User: The target is a GGDEF domain-containing protein from Sulfurimonas sp.
Target sequence: MDDYIKNRLRIEIEKAYYIAKRYKSASSFAILYFEGDLNITDLGHFVRISDHLLKTDDNHYFMHFTFTEHNDACKASQNLLLKLDKHLKNSNSCIAIDTFDITKSPTIVINRLTQILNAAKKNSYSRIEDENILNVIC
Starting minibinder sequence: PSPEEQMEADEKIEKKILKLVEKYKKKKGEDDEDEQKEAILDEVEDEDEDLDDYGIDEDDLKFWVNFYYYNYPYLKDIYQ

Model: Every structure and binding outcome here comes from computation, not from experiment.

User: Is the F63I, D77E mutant expected to keep, gain or lose binding?

Model: It is likely to lose a great deal. In the starting design, our reference, binder Phe63 rests against target Tyr18, while binder Asp77 only grazes target Tyr4 and Arg8. The mutant has no reliable pose. Losing the aromatic contact is a plausible cause, but the mutations cannot be separated.

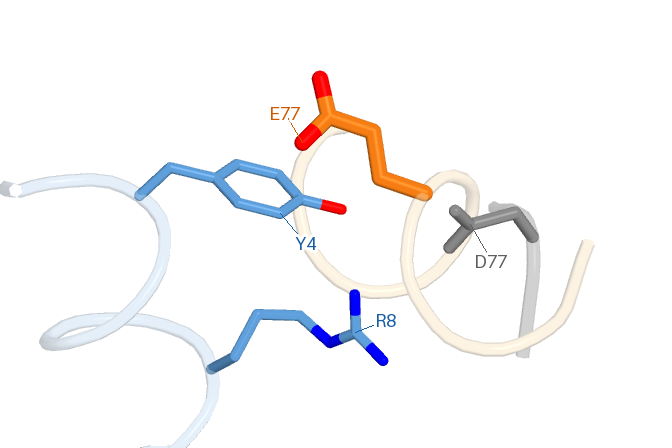
D77E overlaid on the reference pose near target Tyr4 and Arg8, with the old side chain gray, the new one orange and target residues blue. Here and below, any dashes link polar atoms that lie close in one sampled model; the text follows the consensus of the predictions, so the two can differ.

User: Relative to the reference, is F67D, Y74W a tighter or a looser binder?

Model: Far looser, by prediction. Binder Phe67 lies on target Ile11 and Lys15, and binder Tyr74 on target Tyr4, Asn7 and Ile11. No convincing complex emerges for the mutant. Aspartate would put a charge beside greasy Ile11, and tryptophan needs more room, so either could be responsible.

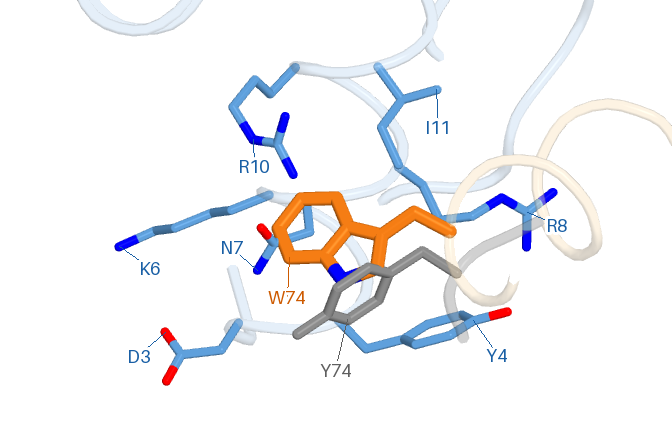
Y74W overlaid on the reference pose, among target residues including Tyr4, Asn7, Arg8 and Ile11.

User: Identify the impact of Q6M, I78D on binding strength.

Model: Predicted strength increases, and this mutant becomes the reference. In binder helix 4, Ile78 only leans on target Arg8, whereas Asp78 answers its positive charge with a salt bridge. In helix 1, Gln6 packs against target Tyr23, and Met6 only brushes it in this model. The salt bridge is an appealing explanation, though both changes arrive together.

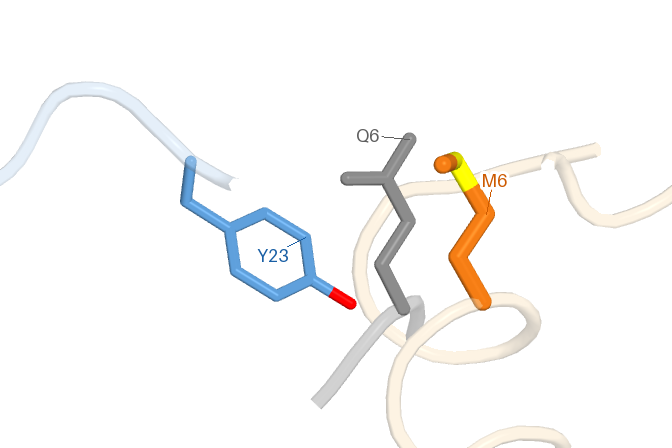
Q6M beside target Tyr23.

User: What happens to binding if we go with D60E, F67L?

Model: Modelled binding gets much weaker, with no dependable pose. Asp60, in binder helix 3, hydrogen-bonds to target Tyr18 and forms a salt bridge with target Arg22. Glutamate keeps the charge but reaches farther, which may spoil that geometry. Leucine also replaces the binder ring lying on target Ile11 and Lys15, so the cause remains open.

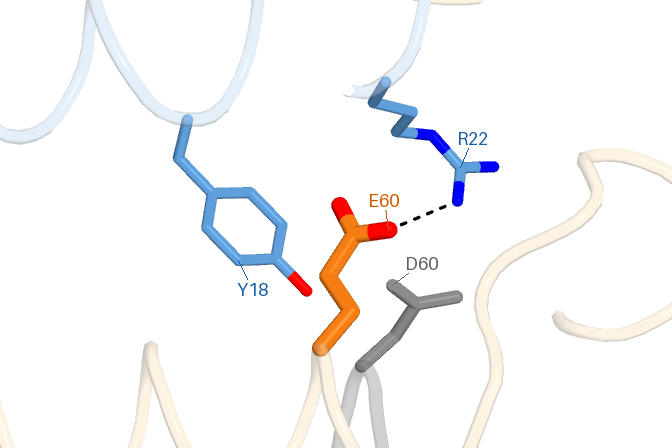
D60E with target Tyr18 and Arg22.

User: Is the E14L mutant a stronger binder?

Model: No, it is predicted to be weaker. Glu14, in binder helix 1, forms a salt bridge with target Lys15, while leucine makes no lasting contact. Binder Asp60 gains packing against target Tyr18, but that apparently cannot replace the charge pair.

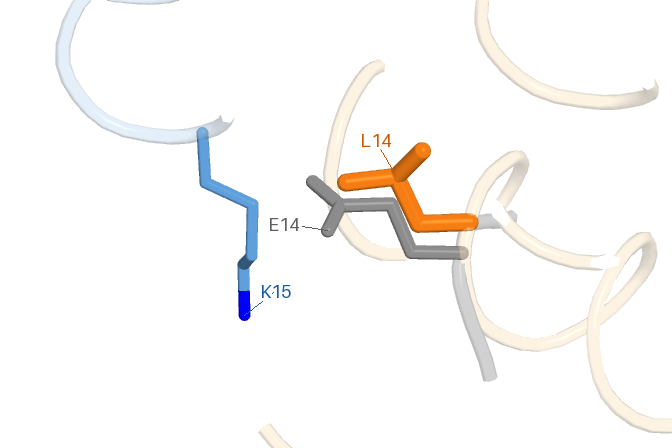
E14L near target Lys15.

User: Verdict on F67L alone?

Model: Beneficial in the predictions, so it joins the reference. Binder Leu67 covers target Ile11 and Lys15, as phenylalanine does. Binder Asp60 adds a backbone hydrogen bond to target Tyr18 and packs against Tyr18 and Arg22, while binder Trp64 loses its packing on target Lys15 and Tyr18. The smaller side chain may let helix 3 settle differently. This also points to D60E as the harmful part of the earlier pair.

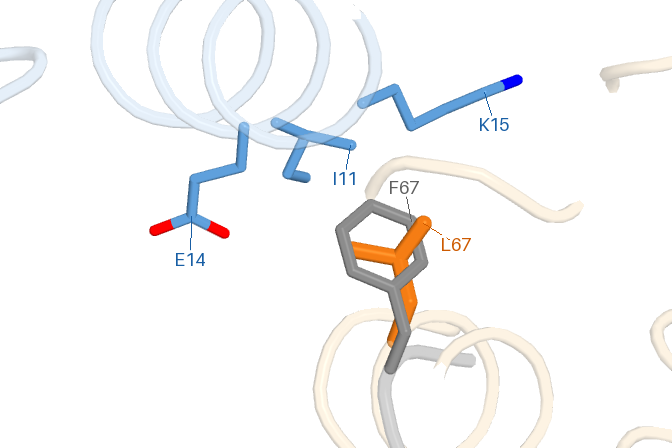
F67L against target Ile11, Glu14 and Lys15.

User: Would Y68I be expected to keep, gain or lose binding?

Model: It is likely to keep it, and the reference stays. Tyr68, in binder helix 3, only skims target Lys15, and isoleucine has no consistent contact. Elsewhere, gains and losses seem to cancel: binder Trp64 returns to target Lys15 and Tyr18, and binder Pro3 meets target Phe67, but binder Asp60 loses its backbone bond to target Tyr18 and its salt bridge with Arg22.

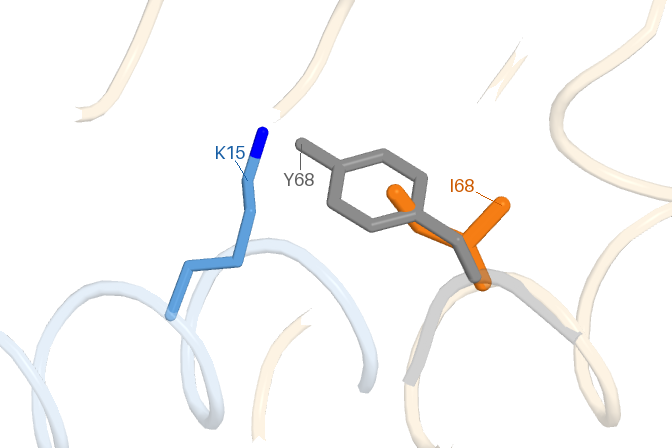
Y68I near target Lys15.

User: Is L67I, L75M tighter or looser than the reference?

Model: Looser, in the model. Binder position 67 still packs on target Ile11 and Lys15, and binder position 75 still on Ile11, so the contacts do not explain the drop. Isoleucine branches closer to the backbone and methionine is more flexible, and either might fit less snugly.

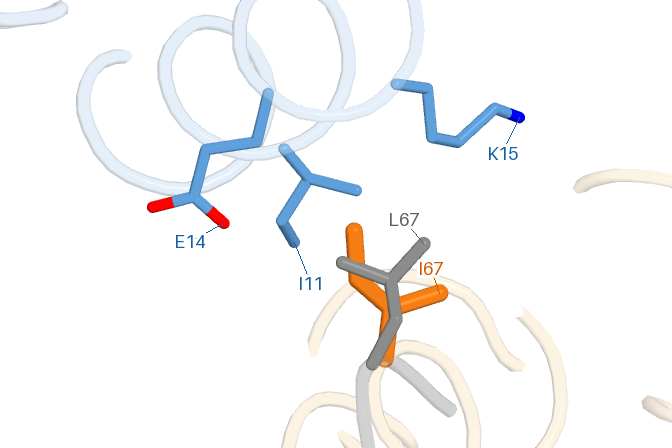
L67I against target Ile11, Glu14 and Lys15.

User: How do E14R and Y74Q together affect binding strength?

Model: Computed strength decreases sharply, and no trustworthy pose is found. Arginine at binder position 14 would face target Lys15 with a like charge in place of a salt bridge. Glutamine removes the ring of binder Tyr74, a loop residue that covers target Tyr4, Asn7 and Ile11 and makes a backbone hydrogen bond with Arg8. Both changes could contribute.

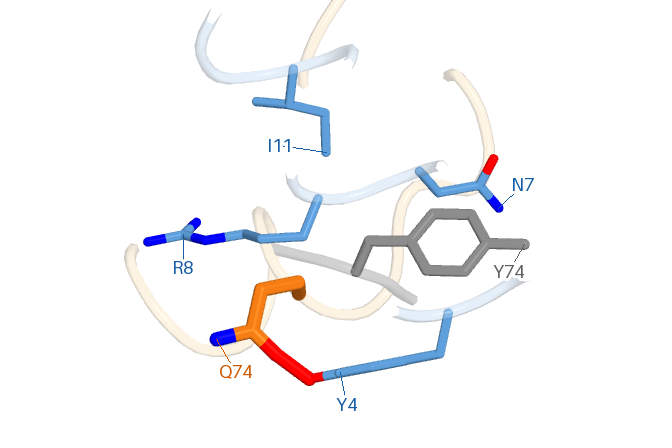
Y74Q with target Tyr4, Asn7, Arg8 and Ile11.

User: What happens if we go back to glutamine with M6Q?

Model: Predicted binding gets weaker. In the current reference, binder Met6 packs against target Tyr23 and makes a backbone hydrogen bond with it, whereas glutamine hardly reaches it. Binder Asp10 also loses its hydrogen bond to Tyr23, and binder Met7 moves from target Phe67 to Ser50. Methionine therefore appears to help in its own right, perhaps by holding helix 1 against the Tyr23 ring.

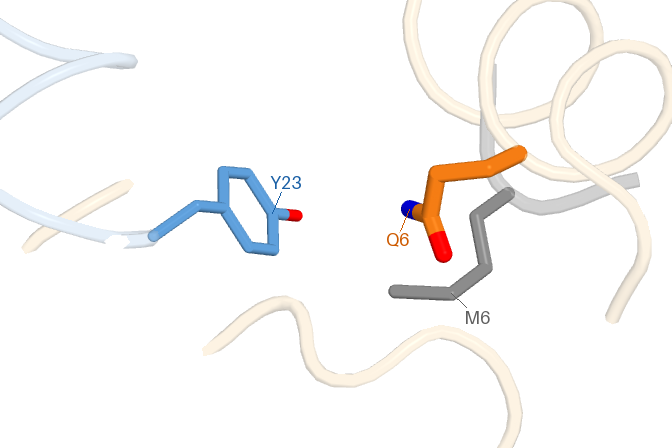
M6Q beside target Tyr23, with the old binder overlaid on the new pose.

User: Does F63P make a stronger binder?

Model: No, a far weaker one is expected, with no credible pose. Proline removes the ring that binder Phe63 sets against target Tyr18. It also lacks the backbone NH that a helix relies on, so it may distort helix 3, which carries much of the interface.

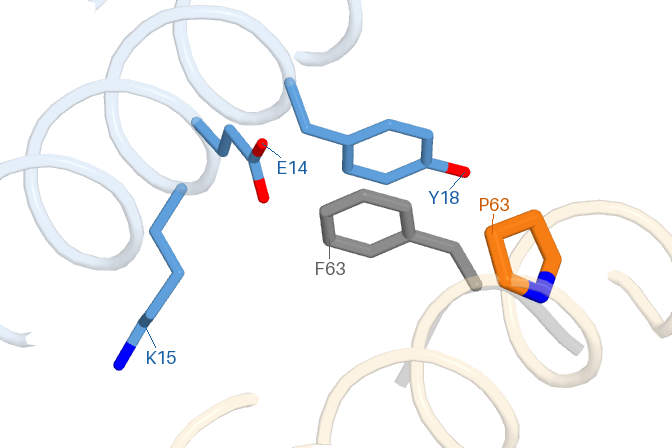
F63P overlaid on the reference pose, near target Glu14, Lys15 and Tyr18.

User: Verdict on D60E, L75T?

Model: Highly detrimental, by prediction. Binder Glu60 keeps the salt bridge with target Arg22 and the packing on Tyr18, but loses aspartate's hydrogen bonds to Tyr18. Binder Thr75 gives up leucine's contact with target Ile11. The pose shifts, and despite some new packing, binder Tyr54 and Gly55 lose their backbone bonds to target Arg22, and binder Asp10 its bond to target Tyr23. This fits the suspicion that glutamate is too long here, though L75T may share the blame.

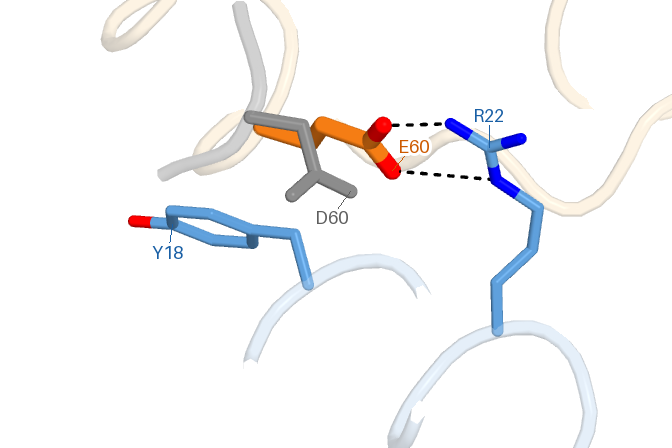
D60E with target Tyr18 and Arg22, with the old binder overlaid on the new pose.

User: Should P3R, K15R keep, gain or lose binding?

Model: It is likely to gain binding, and both mutations enter the reference. Binder Pro3 has no stable contact, while Arg3 lies against target Tyr23 and Phe67, aromatic rings that suit its long, flat-tipped side chain. Binder position 15 has no steady contact either way. Binder Asp10 adds packing on target Arg22 and binder Trp64 regains target Lys15 and Tyr18, while binder Asp60 and Tyr74 shed some contacts. Arg3 is the likelier contributor, but it is not tested alone.

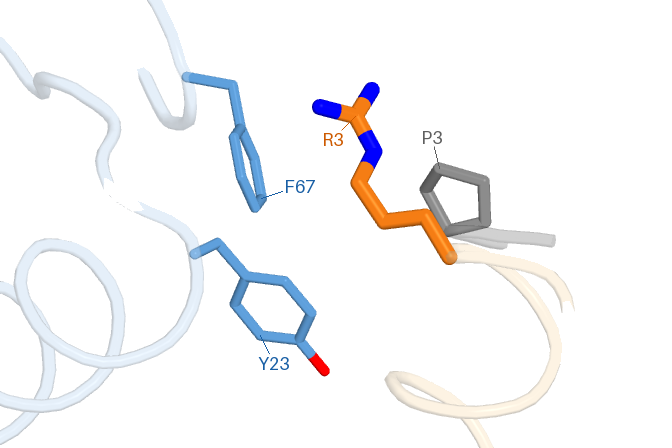
P3R with target Tyr23 and Phe67.

User: Compared with the reference, is D60Y, F63M tighter or looser?

Model: Much looser in the prediction, which yields no reliable complex. Binder Asp60 and Phe63 both engage target Tyr18. Tyrosine replaces a small hydrogen-bonding acid with a bulky ring, and methionine removes the aromatic partner. Disturbing both sides of that contact may be too much, though their shares are unknown.

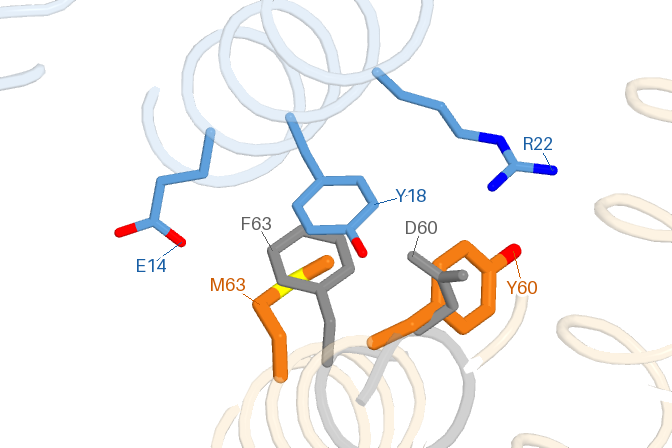
D60Y and F63M near target Glu14, Tyr18 and Arg22.

User: Identify the impact of E4A on binding strength.

Model: Modelled strength increases, so this mutant is the new reference. Neither glutamate nor alanine at binder position 4 holds a contact with the target, and the contacts offer no explanation. Alanine favors helices and might steady the start of helix 1, but that is conjecture.

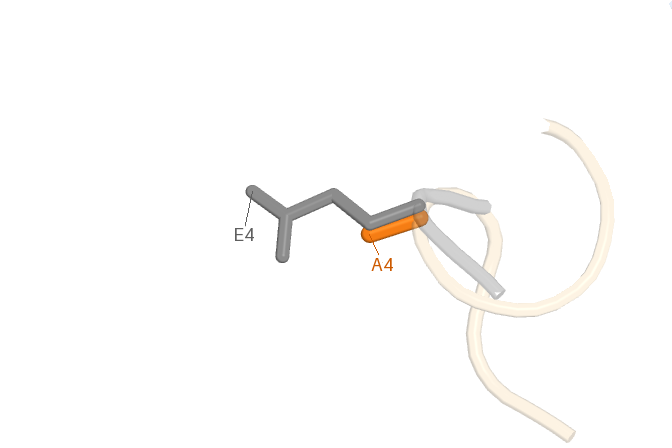
E4A, with no target residue close enough to be drawn.

User: What happens to binding with K76L?

Model: It is expected to get much weaker, a large effect for so marginal a contact. Lys76, in binder helix 4, only grazes target Tyr4, and leucine makes no steady contact. Nearby, binder Tyr74 loses its backbone hydrogen bond with target Arg8. Lysine may help position this end of the binder, but the contacts explain the drop only in part.

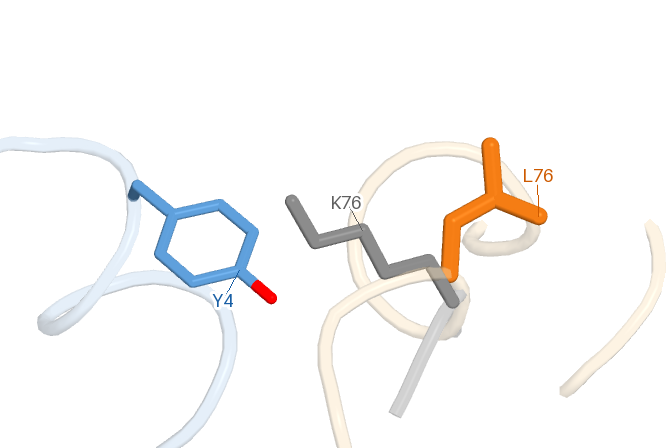
K76L near target Tyr4.

User: Is the M7Y mutant a stronger binder?

Model: No, it is predicted to be weaker. Like Met7, binder Tyr7 packs on target Tyr23 and Phe67 and keeps the backbone bond with Tyr23, and it also reaches target Ile19 and Thr66. Binder Leu75 gains target Ile11, while binder Leu67 loses target Glu14. Touching more residues does not guarantee a better fit, and the rigid ring may sit less comfortably than flexible methionine. The reference stays.

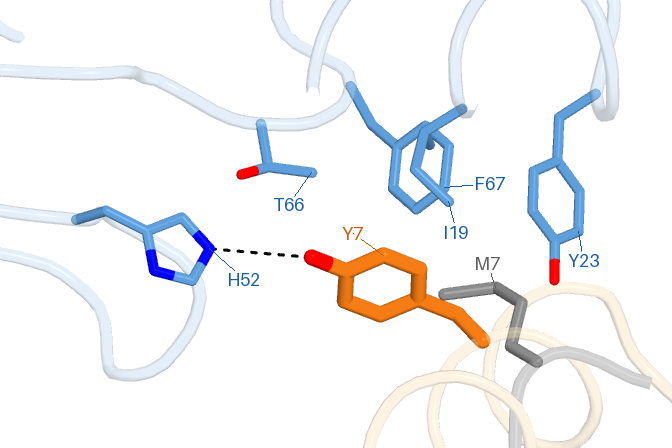
M7Y among target Ile19, Tyr23, His52, Thr66 and Phe67.

User: Which design is best overall, and what does this target want?

Model: The best carries P3R, E4A, Q6M, K15R, F67L and I78D. It has a confidently modelled interface and is predicted to bind far better than the start.
Final sequence: PSRAEMMEADEKIERKILKLVEKYKKKKGEDDEDEQKEAILDEVEDEDEDLDDYGIDEDDLKFWVNLYYYNYPYLKDDYQ

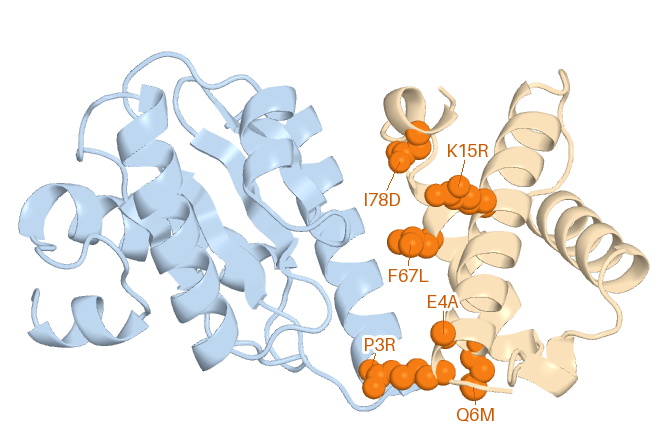
The final complex, with the target pale blue, the binder pale orange and side chains that differ from the start as orange spheres.

The predictions favor a binder that covers the target's helical face from Tyr4 to Tyr23, plus its loop residue Phe67. Around target Tyr23 and Phe67, they favor long, flexible side chains: binder Met6, Met7 and probably Arg3. Target Arg22 is held by the acids of binder Asp10 and Asp60 and the backbone of binder Tyr54 and Gly55. Target Tyr18 takes the short Asp60 and the rings of binder Phe63 and Trp64.

Along target Ile11 and Lys15, leucine is preferred at binder position 67, with an acid at binder position 14 to match the lysine. Binder Asn71 hydrogen-bonds to target Arg10, binder Tyr74 covers target Tyr4 and Asn7, and binder Asp78 pairs with target Arg8. Binder Ala4 and Lys76 are also favored, despite little or no direct contact.

On the binder, the predictions argue against glutamine at position 6, tyrosine at 7, removing the acid at 14, proline at 63 and leucine at 76. Larger residues at 60 and replacements for Tyr74 or Leu75 also look best avoided, although that evidence comes only from paired mutations.